# Editing a minibinder against a bacterial metal-dependent hydrolase

The target, a bacterial metal-dependent hydrolase or one domain of it: MSRKTSFNKATALKENVGKWATRIGVHPNRVQIQRMTKKWASCSTGGRICFSTDLLKEDRAFQEVVIVHELLHLRVPNHGKLFKSMMNAYLPHWETAVNGRVTRMCGY

The starting minibinder: MSERERRLARVRELLEENAEVLYEILRHSGPSEGDSSFLRALARDLAKQIGPGEASEFSRAQNEIYAYLLRILRRVERRRQ

Backbone model:
């Protein structure tokens, strides 16, 4: 993947994060994209959200699952019934969109 | 108390424990009819957890949860004014 194409994909991902943050009503302190091999994304206690550069290579539907999942953690810290129900309400087909890529998802 | 009644009570408790979180999300959400749509979708998903029951029982549970959600959110709003 060329450097120019990676820059465009990173910009598009950050724009999508902004749109979802507004819809959900949350305000991450900082959004970064960096190399990560263990997780698709992570969230610090200070509201910094990091997404893996590997996520840039994935389809839009999966990118949105990861985005919404991490943004919800700013308000709902565990993966209990409420978190799952909110995921279903925002993204009704998120389980299909994950399509087996769950091992690197943040989970409780 | 029946198992259905226990499950409904657990859903109500869950909503009470997270009333402030739910209010903050809805308060900061962008303007749209989506707020009502989101709350109905949330109530529908929570109603699935009460049990497979007949269609009328599912619809009743969904309506009860939705009504309960509105009461909680209105209560939180009043406390902050």

Every structure and binding outcome here came from prediction, and nothing was measured.

## Round 1: H28G+A41S+Q49Y

The starting design was the first template, the best design so far and the one being edited. Its H28, in helix 1, lay against target G25. In helix 2, A41 touched target A89 and Q49 hydrogen-bonded to target S85.

For the H28G+A41S+Q49Y variant, predicted affinity fell sharply relative to the template. No reliable binding arrangement emerged, and the replacements were dropped. Losing the histidine ring, adding polarity beside A89 or crowding S85 could each have contributed.

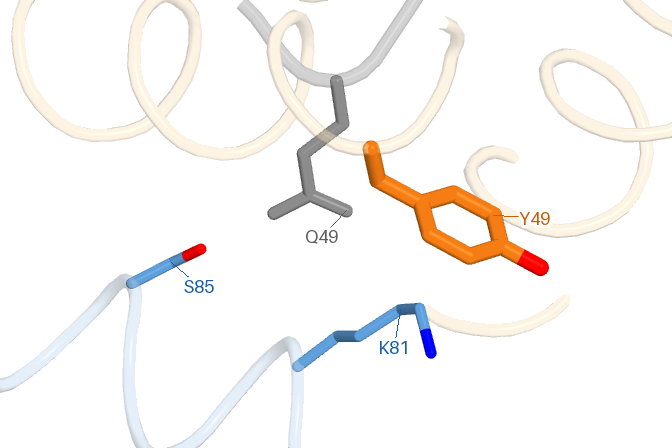
Q49Y near target K81 and S85, with the old side chain gray, the new one orange and target residues blue. In every panel, a dashed line is a polar contact in that particular model; the discussion ignores those that don't recur across predictions.

## Round 2: L42V

Binder L42, in helix 2, rested on S85 and M86 of a target helix.

With L42V applied, predicted binding went down. The complex could not be modelled with confidence, and leucine stayed. Valine is shorter and less comfortable in a helix, so it probably filled this site less well.

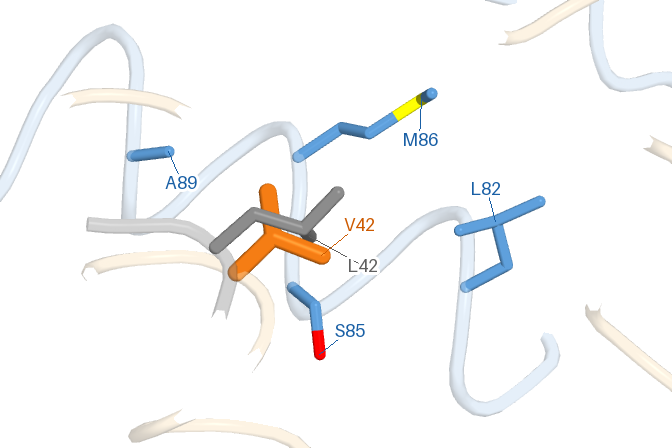
L42V beside target L82, S85, M86 and A89.

## Round 3: V21I+E24D+L46F

In binder helix 1, V21 leaned on target R75, while E24 only grazed target G25 and R75. In helix 2, L46 met target S85.

Judged against the template, V21I+E24D+L46F conferred improved predicted binding and became the new template. I21 and F46 kept the same partners, D24 brushed only R75, and binder L14 lost contact with target L82. The larger hydrophobic side chains may have fitted more snugly, but the contacts offered no clear explanation.

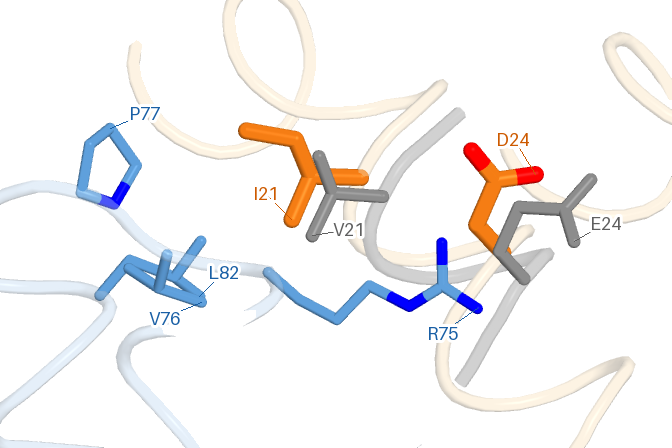
V21I and E24D near target R75, V76, P77 and L82.

## Round 4: E33Q+Q49D

Binder E33, in the loop after helix 1, lay against target R23 and formed a salt bridge with it. Q49 had its hydrogen bond to target S85.

When E33Q+Q49D was introduced, predicted binding improved, and both replacements were carried forward. Q33 scarcely reached R23, but D49 formed a salt bridge with target K81. Binder D45 also paired with that lysine, and F46 settled against it. Two carboxylates around one positive charge plausibly outweighed the lost bridge, though neither replacement was tried alone.

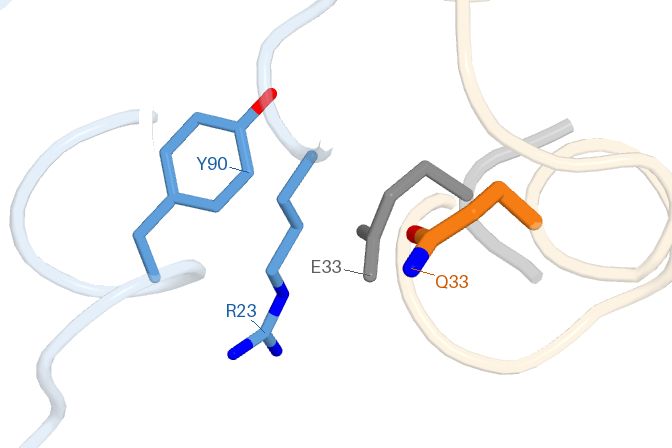
E33Q near target R23 and Y90.

## Round 5: H28F+D49L

Binder H28 still sat against target G25, and D49 held its salt bridge to target K81.

The verdict on H28F+D49L was a severely impaired binder in the prediction. It had no dependable docking position and was set aside. Phenylalanine lacks histidine's hydrogen-bonding nitrogens and leucine cannot pair with lysine, so either loss of polarity might have mattered.

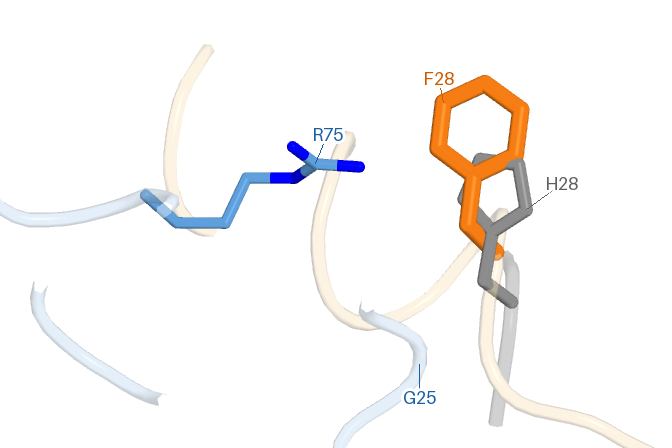
H28F near target G25 and R75.

## Round 6: I25T

Binder I25, in helix 1, touched both R75 and M86 of the target.

For the I25T variant, predicted affinity stayed about level, and the template was unchanged. T25 kept the M86 contact but no longer rested on R75. Threonine is branched like isoleucine and retains a methyl group, which was apparently enough here.

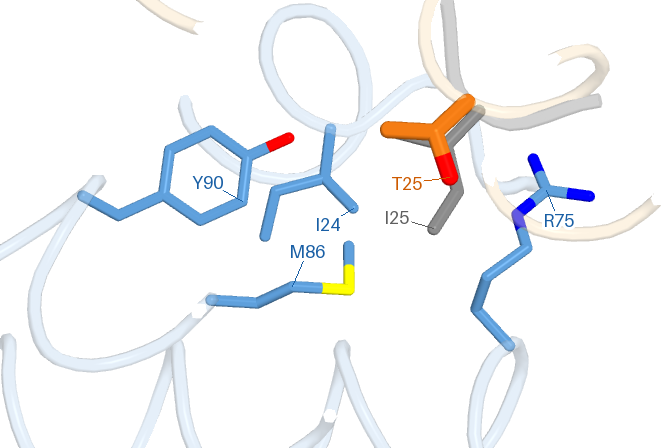
I25T among target I24, R75, M86 and Y90.

## Round 7: S29G+F38R

Binder S29, at the end of helix 1, hydrogen-bonded to the backbone of target R23. F38, in helix 2, covered target A89 and Y90.

Applying S29G+F38R sent predicted binding far down. The variant could not be placed reliably and was discarded. Glycine removed a hydroxyl, and arginine brought charge to a largely nonpolar patch. Either could have undermined the fit.

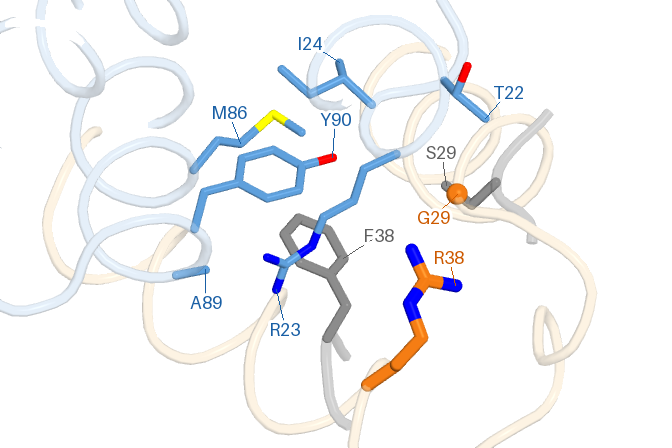
F38R and S29G laid onto the earlier design's pose, near target T22, R23, I24, M86, A89 and Y90.

## Round 8: A41R+L42D

These neighbors in binder helix 2 both touched target A89, and L42 also reached target S85 and M86.

Compared with the template, A41R+L42D conferred greatly diminished predicted binding. No trustworthy complex was obtained, so the template stood. Burying aspartate against methionine and alanine would probably be costly, and arginine may have been too large for the place alanine occupied.

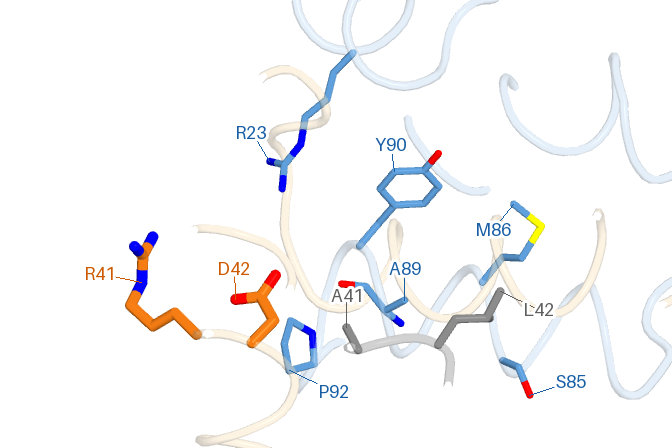
L42D and A41R laid onto the earlier design's pose, near target S85, M86, A89 and Y90.

## Round 9: I25T+S29H

Binder I25 again started against target R75 and M86, with S29 bonded to the backbone of target R23.

When I25T+S29H entered the template, predicted binding improved, and the pair was kept. T25 retained M86 and hydrogen-bonded to R75, which binder D24 now also leaned on. H29 preserved the backbone bond and added one to target Y90.

Since I25T alone had made little difference on the same template, the gain probably came from S29H or its combination with threonine. Histidine is longer than serine, and its two ring nitrogens can link separate partners.

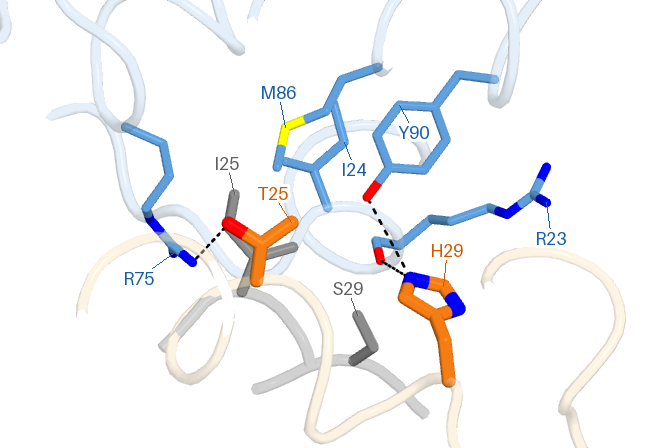
I25T and S29H among target R23, I24, R75, M86 and Y90.

## Round 10: F38I+L42A+F46Y

These residues lined one face of binder helix 2. F38 met target A89 and Y90, L42 met target S85, M86 and A89, and F46 met target K81, L82 and S85.

For F38I+L42A+F46Y, the predicted verdict was a much weaker binder. Its position on the target was uncertain, and it went no further. Shrinking two side chains likely left gaps, while tyrosine's hydroxyl may have lacked room or a partner.

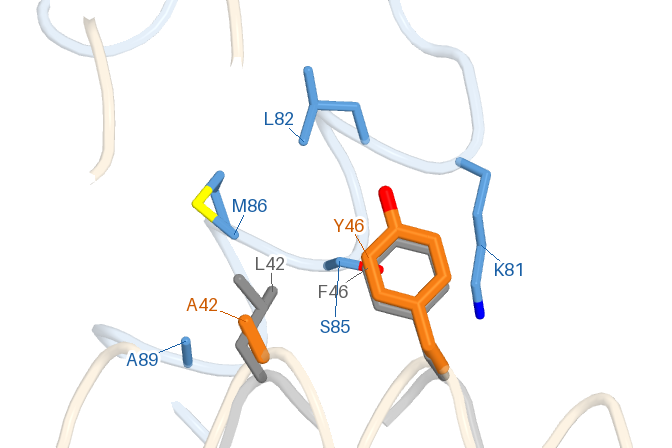
F46Y and L42A near target K81, L82, S85, M86 and A89.

## Round 11: S37E+D45A

In binder helix 2, S37 had no consistent target partner. D45 formed a salt bridge with target K81 and nestled against target S85 and N88, hydrogen-bonding to both.

For the S37E+D45A variant, predicted affinity fell, and the template was retained. The binder docked differently: E37 touched target G25 and hydrogen-bonded to target H27, while A45 lay against target Y90. Alanine could make none of aspartate's polar interactions, which may have let the helix move.

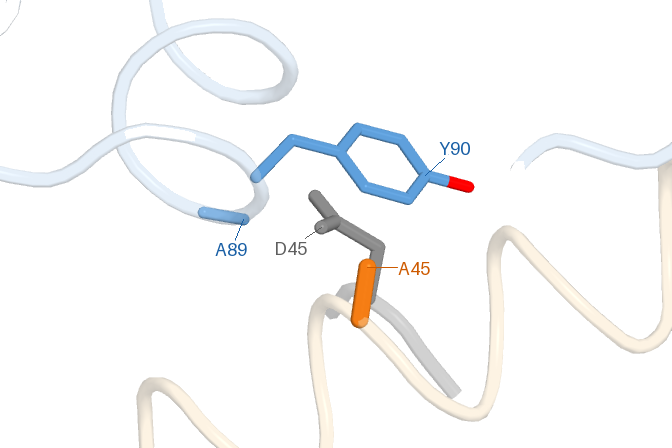
D45A near target A89 and Y90, with the old binder laid onto the new pose.

## Round 12: R74E

Binder R74, in helix 3, made no lasting contact with the target.

With R74E applied, predicted binding went up, giving a new template. E74 also stayed clear of the target. Elsewhere, binder H28 gained hydrogen bonds to the backbone of target T22 and R23, binder L22 reached target L82, and binder I21 left target R75.

The effect appeared indirect. The charge reversal might have suited a target rich in lysine and arginine, or adjusted how the binder's helices sat together.

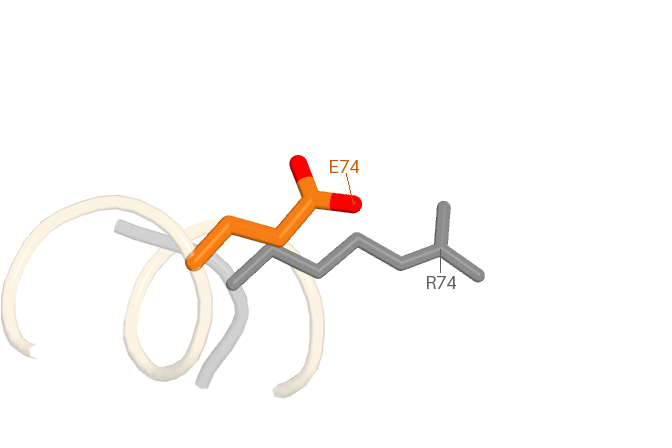
R74E, with no target residue close enough to be drawn.

## Round 13: R10E+D45A

Binder R10, in helix 1, had no regular target contact. D45 still engaged target K81, S85 and N88.

Judged against the template, R10E+D45A conferred far weaker predicted binding and was not adopted. E10 found no partner, and A45 merely touched S85. Binder H28 lost its bonds to target T22 and R23 and its contact with target I24. Binder I21 and D49 gained packing against target R75 and K81, respectively.

Both variants containing D45A had fared worse, suggesting that the aspartate mattered, although it was never replaced alone.

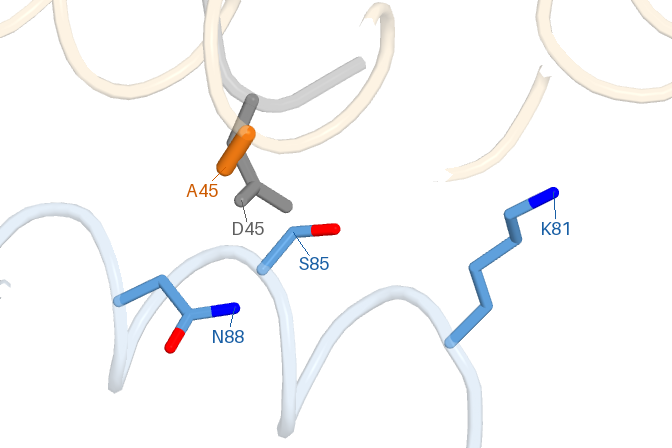
D45A beside target K81, S85 and N88.

## Round 14: F38M+F46Q

Binder F38 lay over target A89 and Y90, and F46 over target K81, L82 and S85.

When F38M+F46Q was introduced, predicted binding declined steeply. The model gave no convincing complex, and both phenylalanines stayed. Flexible methionine and polar glutamine probably could not reproduce the broad, rigid surfaces of the rings.

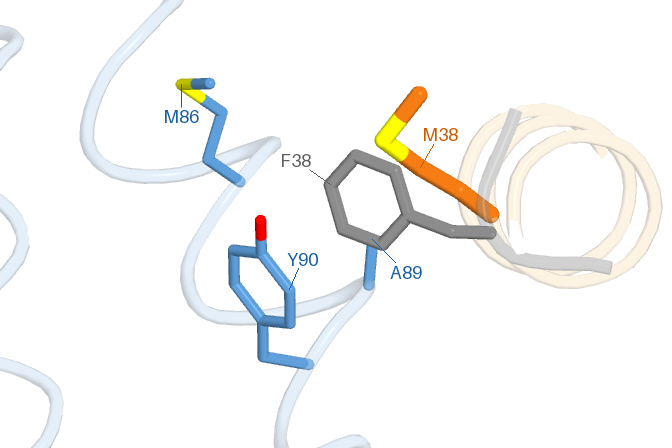
F38M laid onto the earlier design's pose, near target M86, A89 and Y90.

## Round 15: V11I

Binder V11, in helix 1, had no persistent contact with the target.

The V11I variant was predicted to be an impaired binder and was left behind. I11 likewise made no steady contact. Binder I21 regained target R75 and binder H29 settled against target R23, but the H28 backbone bonds and the L22 contact gained in round 12 disappeared. The extra carbon may have nudged helix 1.

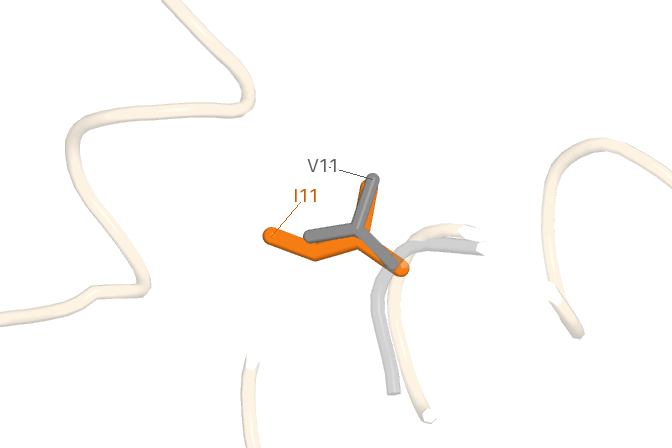
V11I, with no target residue near enough to be drawn.

## Round 16: L14V+K48L

Binder L14, in helix 1, rested on target K81. K48, in helix 2, had no steady target partner.

For the L14V+K48L variant, predicted affinity fell, so the template remained. V14 only skimmed K81, and L48 stayed out of contact. Binder H28 again lost its bonds to target T22 and R23 and its contact with target I24. Valine may have been too short, though K48L could also have contributed.

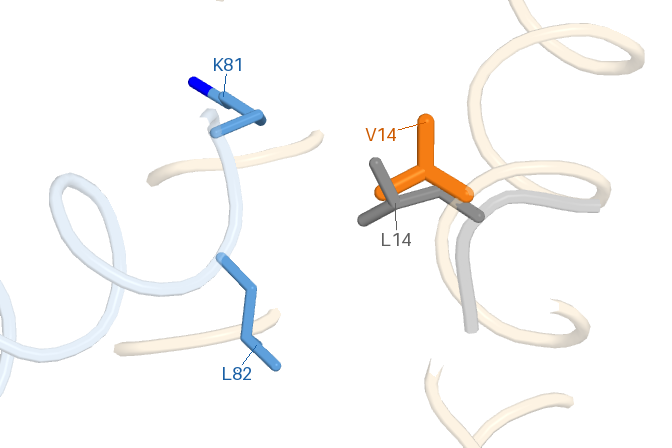
L14V near target K81 and L82.

## The resulting design

The best design was the template from round 12, carrying V21I+E24D+I25T+S29H+E33Q+L46F+Q49D+R74E. Its interface was modelled with confidence, and it was predicted to bind far better than the starting design.

Its sequence: MSERERRLARVRELLEENAEILYDTLRHHGPSQGDSSFLRALARDFAKDIGPGEASEFSRAQNEIYAYLLRILERVERRRQ

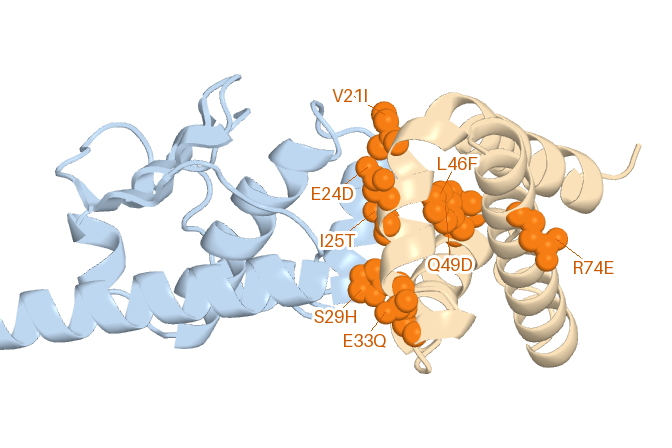
The whole final complex, with the target pale blue, the binder pale orange and side chains that differ from the start as orange spheres.

## What this target wants from a binder

The predictions favored a hydrophobic stripe on binder helix 2, with F38, A41, L42 and F46 covering the target helix from K81 to Y90. Leucine at 42 outperformed valine in a direct comparison, while support for the phenylalanines and the small A41 came from combined replacements. Alongside that stripe, acidic D45 and D49 paired with target K81, and D45 also bonded to target S85 and N88.

On binder helix 1, the favored design placed L14 against target K81, N18 and L22 against target L82, and I21 against target V76. Position 25 accepted isoleucine or threonine against target M86. Histidines suited the helix's end, where H28 bonded to the backbone of target T22, R23 and G25, and H29 linked the target's R23 backbone with Y90.

The predictions disfavored variants that shrank the stripe or made it polar, removed either aspartate, or replaced H28. Positions away from the interface also called for care: R74E helped and V11I hurt predicted binding, with the H28 bonds to target T22 and R23 appearing in one and vanishing in the other.